The starting design is a 124-residue nanobody modelled against a putative gamma-glutamylcyclotransferase from Tulasnella sp. JGI-2019a. All structures and binding effects described here are inferred by computation, not observed in experiments.

Target: MKQRGTGRGVRTGNEKGNNLKKGQGKNNIPIVAFFYGTLMHPVVLRRVIGNNGEHLETCSATLLSHTRLHIRREDVPAVVTSDVARKVMRGQALSTYAETVRGVLVRGLTEQDLARLDEFEGEVYRLKSVSTTPISPWASLNDDNILTLSTFPDVDSTVKISALTYVWNSSIALLEPRIWSYDDFCRDKLARWL

Starting nanobody: QVQLVESGGGLVQAGDSLRLACAASGITSSIKEMGWFRQAPGKEREYIARIKVSDGATYYADSVKGRYTISRDNAKNTAYLQMNSLKPEDTANYYCAADAAVTIGGVRLLLAYWGQGTQVTVSS

Co-folded model of the target and the binder:
């Protein structure tokens, strides 16, 4: 991570994908992303994308065959495939829950939103298209209703949604053999990100 | 914060019944759903059943429909799993789970809480 000091992920002068609203037309396909870390919290997401997210909807979802690990000396997690995670775990068995990542889908992201997310995530992550399983109905990001890390399925789980997610794109030597917990993060660390 | 403690597991014969209990403590008014998962050795953790606190609605995985019943005592903040006609393939660690509302940064989120599990062993 290239950002220092604030932990907000925005770096002055790193706006490479943000310079042009080229082709202001409507030829963009709506962007769906899967978030599994700090961006699951709506306040963090709004700050990173630089708007109130009135155009965004969210639902809880799972990502199979992936594992969410701690990064050395960082509050934020990394997602890798479970095959890669087994290498990090050095022969320790992964539980089946460690091979499924709970997170949120966000739809309606614009190209400008994505450019802000790219700048926030930096070079240690890259975008990957993944197949996700929604667990809850879609709701506005700004609804007072609970946006969700629902544990129990509440929609037809045979439906898959393709989404972009930020997977780890740096040395796996920087990953700890320890499953990252959003509940622990919310309890112990999230206040520093708000 | 919510804590979940399971009880009622044990060794039984095929055809027997067992009743598992999951007692919730802490900020129990925040709990929106409670339910059960199980995990046999070498297998994925399997969803079994859940109950919504708001209206008492119950839902079951197909693998246990008709044999298992989930219920909740609202006054005791305890969910129960009645398991009938047990089979050796029901042998597993049974885990209670709850989704509870937590307010963080002015936003209400559902966070998952899990018990430590209780073992059910069904001999043929």
């Amino acid at each position: 991570m290239k950002q220092r000091g604030t932990g907000r992920g925005v770096r002055t002068g790193n706006e490479k994908g943000n310079n042009l609203k080229k082709g202001q037309g409507k030829n963009n396909i709506p962007i769906v992303a899967f978030f599994y870390g700090t961006l699951m919290h709506p306040v963090v997401l709004r700050r990173v994308i630089g708007n109130n997210g009135e155009h965004l909807e969210t639902c809880s979802a799972t990502l199979l065959s992936h594992t969410r690990l701690h990064i050395r000396r960082e509050d934020v997690p990394a997602v890798v495939t479970s095959d890669v995670a087994r290498k990090v775990m050095r022969g320790q068995a992964l539980s089946t829950y460690a091979e499924t990542v709970r997170g949120v889908l966000v739809r309606g992201l614009t190209e400008q939103d994505l450019a802000r997310l790219d700048e926030f995530e930096g070079e240690v992550y890259r975008l990957k298209s993944v197949s996700t399983t929604p667990i809850s109905p879609w709701a506005s990001l700004n609804d007072d209703n609970i946006l969700t890390l629902s544990t129990f399925p509440d929609v037809d789980s045979t439906v898959k949604i393709s989404a972009l997610t930020y997977v780890w794109n740096s040395s796996i030597a920087l990953l700890e053999p320890r499953i990252w917990s959003y509940d622990d993060f919310c309890r112990d660390k999230l206040a520093r990100w708000l | 914060q919510v804590q979940l403690v399971e009880s009622g597991g044990g060794l039984v014969q095929a055809g027997d019944s067992l009743r598992l209990a999951c007692a919730a403590s802490g900020i129990t008014s925040s709990i929106k759903e409670m339910g059960w998962f199980r995990q046999a050795p070498g297998k994925e953790r399997e969803y079994i059943a859940r109950i919504k606190v708001s209206d008492g609605a119950t839902y079951y995985a197909d693998s246990v429909k008709g044999r298992y019943t989930i219920s909740r005592d609202n006054a005791k903040n305890t969910a129960y799993l009645q398991m009938n006609s047990l089979k050796p393939e029901d042998t597993a660690n049974y885990y209670c789970a709850a989704d509870a509302a937590v307010t963080i940064g002015g936003v209400r989120l559902l966070l998952a809480y899990w018990g430590q599990g209780t073992q059910v062993t069904v001999s043929s």

Numbering runs sequentially along each chain, without an antibody scheme. The binder surrounds the target's F152 with E33, F37, Y47, R50, A97 and D99, while framework residues Q39 and R45 meet target T96 and Y97. CDR3 covers another patch, around target H41 and the helix carrying C186 and L190.

## Variant 1

Problem: What do G35P in CDR1 and L109M in CDR3 do together?

Solution: The variant ranks far worse than the start. Binder G35 had grazed target F152, and L109 the H41 patch, but now no reliable pose emerges. Proline may distort the backbone, though neither substitution is tested alone.

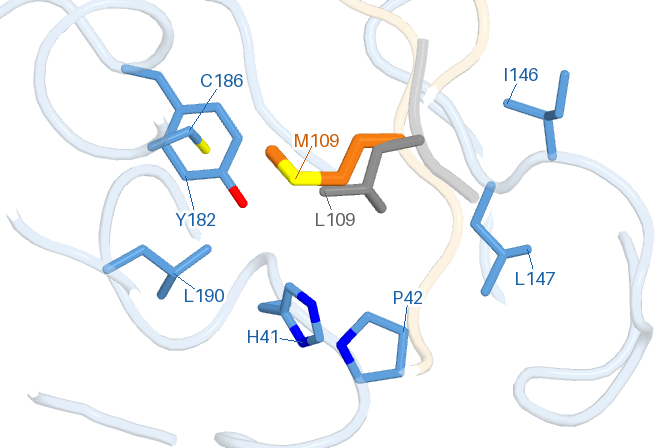
L109M overlaid on the earlier pose near target H41 and Y182, with the old side chain gray, the new one orange and target residues blue. Throughout, dashed lines are the polar contacts of just the one model drawn; the text follows the consensus of the predictions, so the two can differ.

## Variant 2

Problem: How does A112K, adding a positive charge to CDR3, fare?

Solution: It ranks far worse. The alanine lightly touched target T151 and D183, and with lysine the binder cannot be placed confidently. The long, charged chain may not fit here.

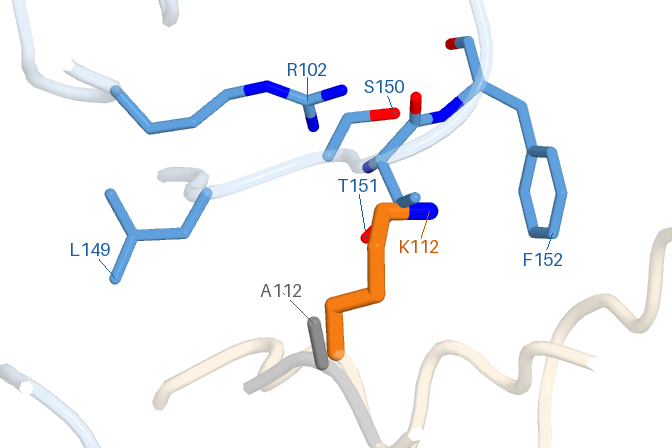
A112K overlaid on the earlier pose, near target R102, L149 and T151.

## Variant 3

Problem: What happens when L109T puts a small polar residue in CDR3?

Solution: It ranks better and becomes the running best. Leucine only skimmed the target, whereas threonine hydrogen-bonds to target H41 and packs against H41, C186 and L190. Binder I104 loses its backbone bond to H41, but V107 gains target V43 and L194. A compact partner for the histidine probably helps the loop settle.

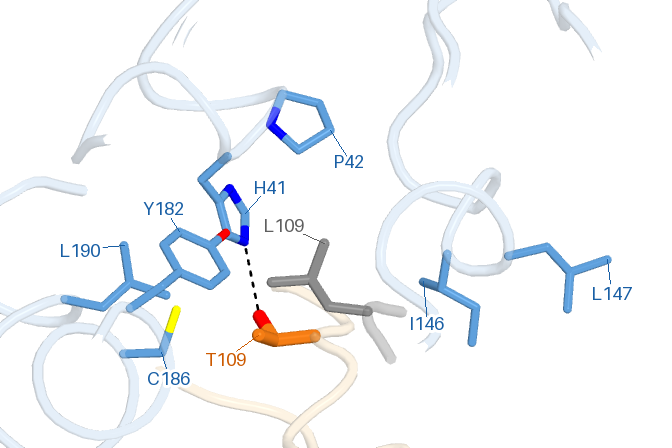
L109T beside target H41, C186 and L190.

## Variant 4

Problem: What comes of pairing Y59K in CDR2 with A101V in CDR3?

Solution: The pair ranks better, and both are carried forward. Binder Y59 had no steady contact, while K59 rests against target P153 and D154, where a positive charge may suit the aspartate. A101 brushed target I146, and V101 has no consistent partner in this model. Neither substitution can take sole credit.

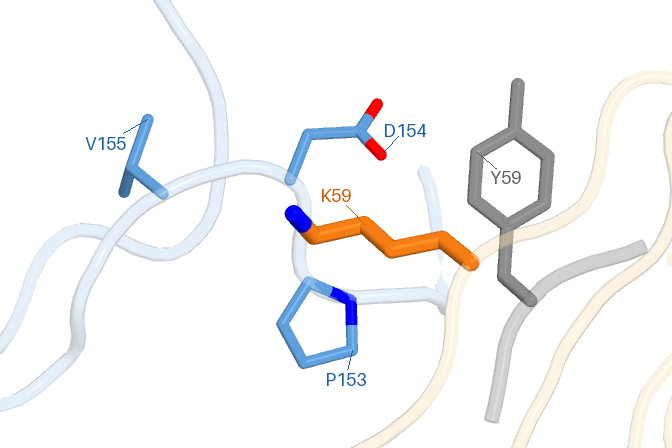
Y59K beside target P153, D154 and V155.

## Variant 5

Problem: How does T109Y, with its hydroxyl on a large ring, compare?

Solution: It ranks far worse. Tyrosine keeps the hydrogen bond to target H41 and reaches L147, but binder I104 loses target A191, and V107 loses V43 and L194. The ring seems to displace the neighbouring loop.

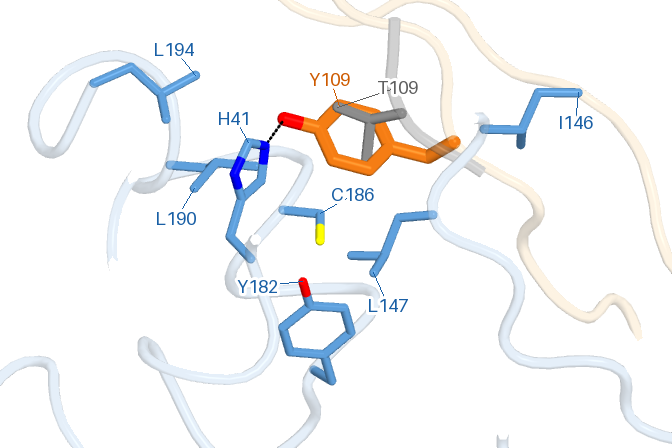
T109Y among target H41, L147, C186 and L190.

## Variant 6

Problem: What does L111K, trading a hydrophobic CDR3 residue for a charged one, do?

Solution: The design ranks far worse. Leucine lay against target D183 and C186, whereas lysine hardly reaches D183 despite its opposite charge. Binder A112 also loses its backbone hydrogen bond to D183, suggesting that leucine helps position the loop.

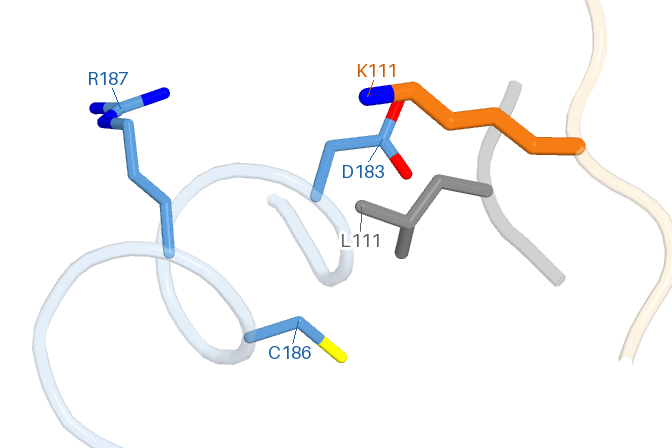
L111K beside target D183, C186 and R187.

## Variant 7

Problem: What follows when Y113F removes a hydroxyl from CDR3?

Solution: This variant ranks worse. Either ring only grazes target R187. Elsewhere, binder L110 loses target L147 while R108 gains a salt bridge to target D144, so the contacts offer no clear explanation.

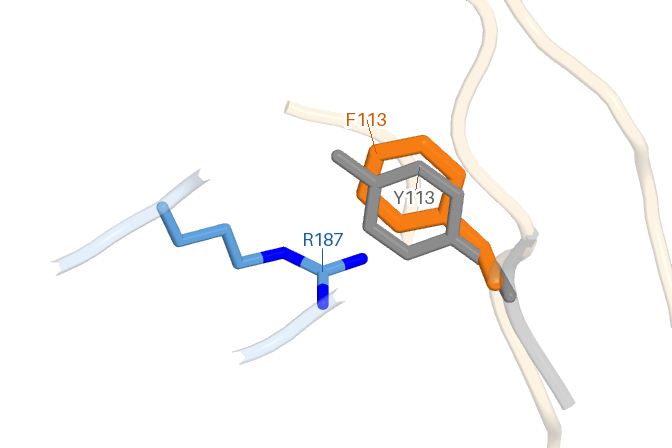
Y113F beside target R187.

## Variant 8

Problem: How does trimming a CDR3 side chain with L111A turn out?

Solution: It ranks far worse. Packing against target D183 and C186 dwindles to glancing contact with D183 and R187. Binder I104, V107 and T109 lose packing too, so the disturbance appears to travel along the loop.

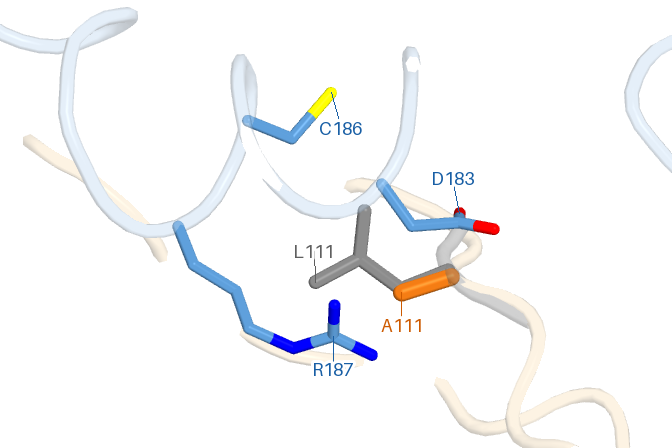
L111A beside target D183, C186 and R187.

## Variant 9

Problem: What about G35F in CDR1 together with R50N in CDR2?

Solution: The combination ranks far worse, with no dependable pose. Binder R50 had pressed against target F152 and formed a salt bridge with D154, and G35 lay just beside F152. Lost charge pairing, crowding by the new ring, or both could be responsible.

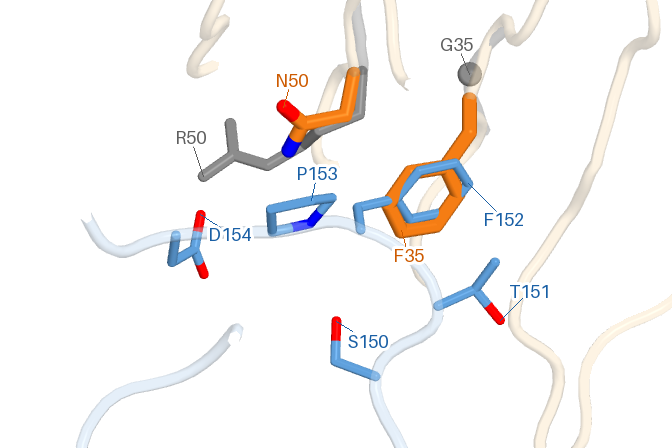
R50N and G35F overlaid on the earlier pose, near target F152 and D154.

## Variant 10

Problem: How does A112H, placing a polar ring in CDR3, fare?

Solution: It ranks better and joins the running best. Alanine bonded to target D183 through its backbone alone. Histidine keeps that bond, packs against D183, and adds hydrogen bonds to D183 and the backbone of target L149. Its ring can both donate and accept such bonds, which apparently outweighs some packing lost by binder I104 and L111.

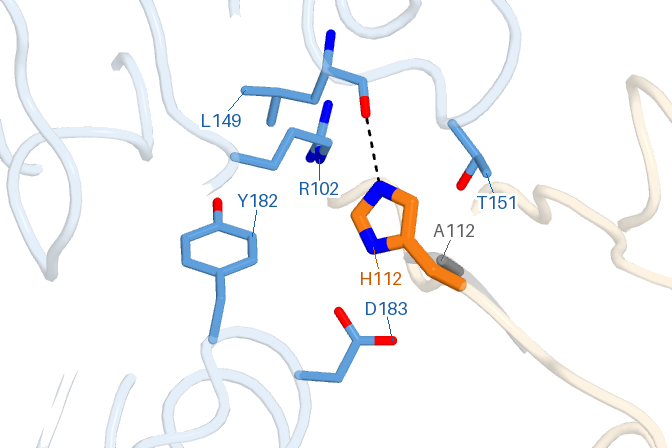
A112H among target L149, T151 and D183.

## Variant 11

Problem: What happens when E33I removes a negative charge from CDR1?

Solution: The ranking is about the same, and E33 stays. Isoleucine gives up the hydrogen bond to target S150 but still packs against F152, suggesting that the bond is dispensable.

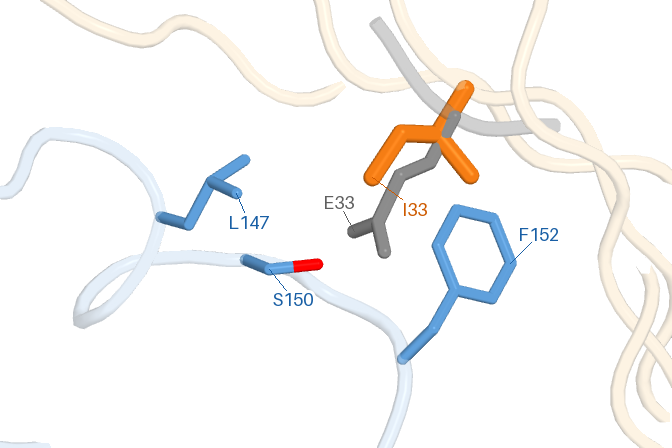
E33I beside target L147, S150 and F152.

## Variant 12

Problem: What does a histidine do elsewhere in CDR3, with L111H?

Solution: It ranks far worse. The side chain's packing shifts from target D183 to R187, and binder T109 loses both its hydrogen bond and its packing with target H41. The ring may pull the loop out of position.

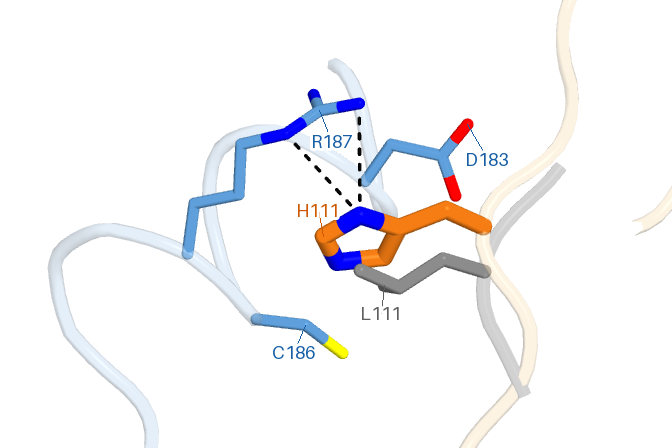
L111H beside target D183, C186 and R187.

## Variant 13

Problem: How does CDR3 respond to Y113K?

Solution: The variant ranks far worse. Where tyrosine brushed target R187, lysine sets a positive charge near that positive arginine. Repulsion is a plausible cause, perhaps compounded by losing the ring.

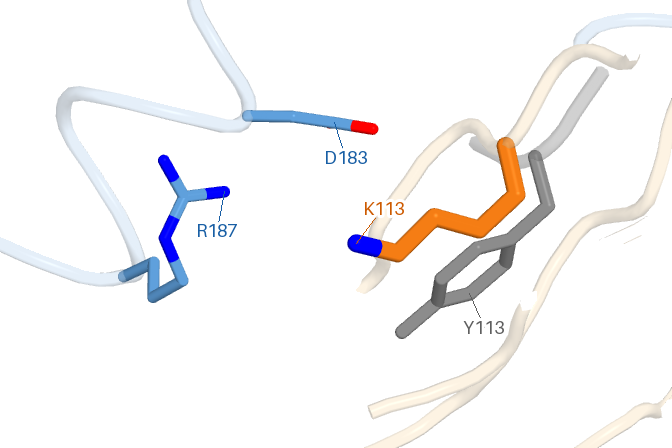
Y113K near target D183 and R187.

## Variant 14

Problem: How does a smaller polar residue in CDR3, from H112S, compare?

Solution: It ranks worse. Serine hydrogen-bonds to target T151, and its backbone to D183 and R187, but histidine's side-chain bonds to target L149 and D183 disappear. Serine is probably too short to bridge them.

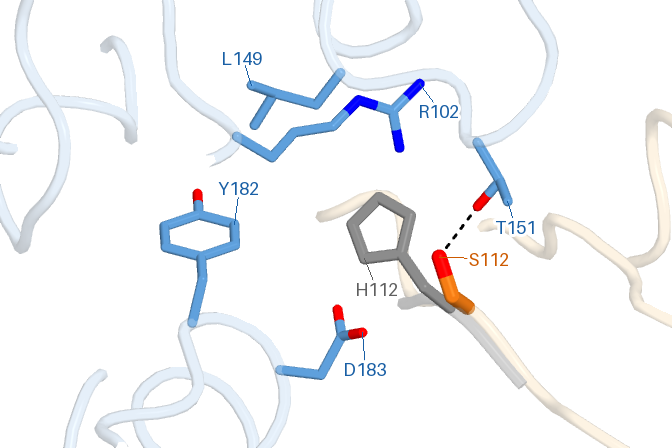
H112S among target L149, T151 and D183.

## Variant 15

Problem: What does L111A do now that binder H112 sits next door?

Solution: It ranks worse, a milder drop than before. Alanine again loses the packing against target D183, but this time the rest of CDR3 keeps its contacts, perhaps steadied by H112.

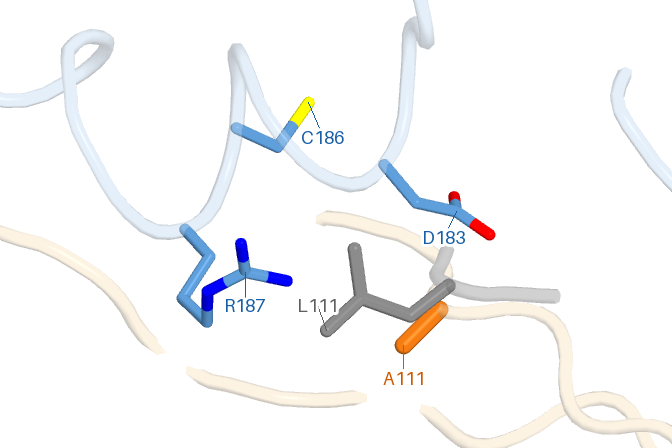
L111A near target D183, C186 and R187.

## Variant 16

Problem: What if that position carries a hydroxyl, through L111S?

Solution: The result ranks worse than the running best. Serine only skims target D183, where leucine packed, and forms no hydrogen bond in return. Lost packing is the likely cost.

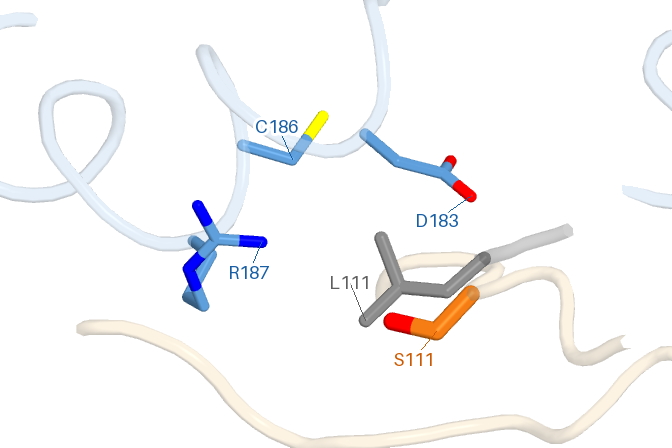
L111S beside target D183, C186 and R187.

## Variant 17

Problem: How do two hydrophobic swaps in CDR3, V107F and L111V, work out?

Solution: Together they rank far worse. Binder F107 keeps target V43 and L194 but trades H41 for D143, while V111 scarcely reaches target D183. Either loss could matter, and this variant cannot separate them.

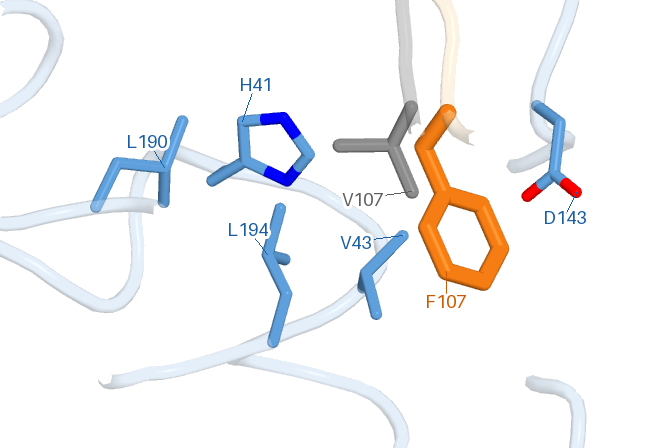
V107F among target H41, V43, D143 and L194.

## The final design

The overall best carries Y59K, A101V, L109T and A112H. It ranks far better than the start, and its interface is predicted with confidence.

Final nanobody: QVQLVESGGGLVQAGDSLRLACAASGITSSIKEMGWFRQAPGKEREYIARIKVSDGATKYADSVKGRYTISRDNAKNTAYLQMNSLKPEDTANYYCAADAVVTIGGVRTLLHYWGQGTQVTVSS

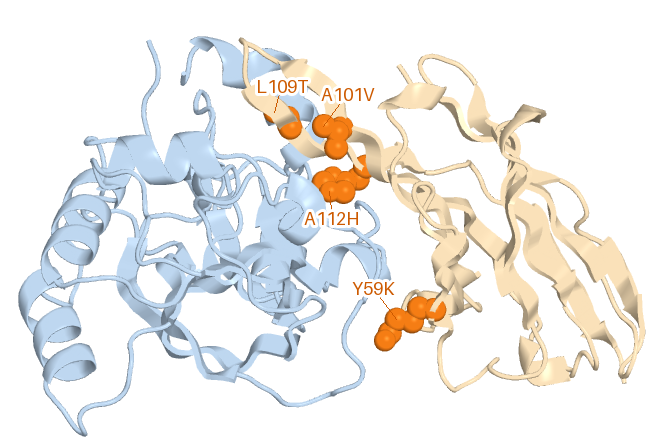
The final complex, with the target pale blue, the binder pale orange and side chains that differ from the start as orange spheres.

## What this target wants

Around the target's S150 to D154 loop, the predictions favor enclosing F152 with the binder's aromatic F37 and Y47, with D99 hydrogen-bonding to target S150 and T151. Positive R50 and K59 face target D154, although K59 was only tested alongside V101. Binder position 33 accepts glutamate or isoleucine.

In CDR3, they favor a compact threonine at 109 against target H41, leucine at 111 against D183, and histidine at 112 bridging D183 and the L149 backbone. The binder's hydrophobic I104, V107 and L110 supply the surrounding packing, and tyrosine is preferred at 113.

The predictions argue against tyrosine at binder position 109, lysine at 111, 112 or 113, and smaller or polar replacements for L111. Bulk or proline at 35, loss of R50 and enlargement of V107 also deserve caution, though each was tried only as part of a pair.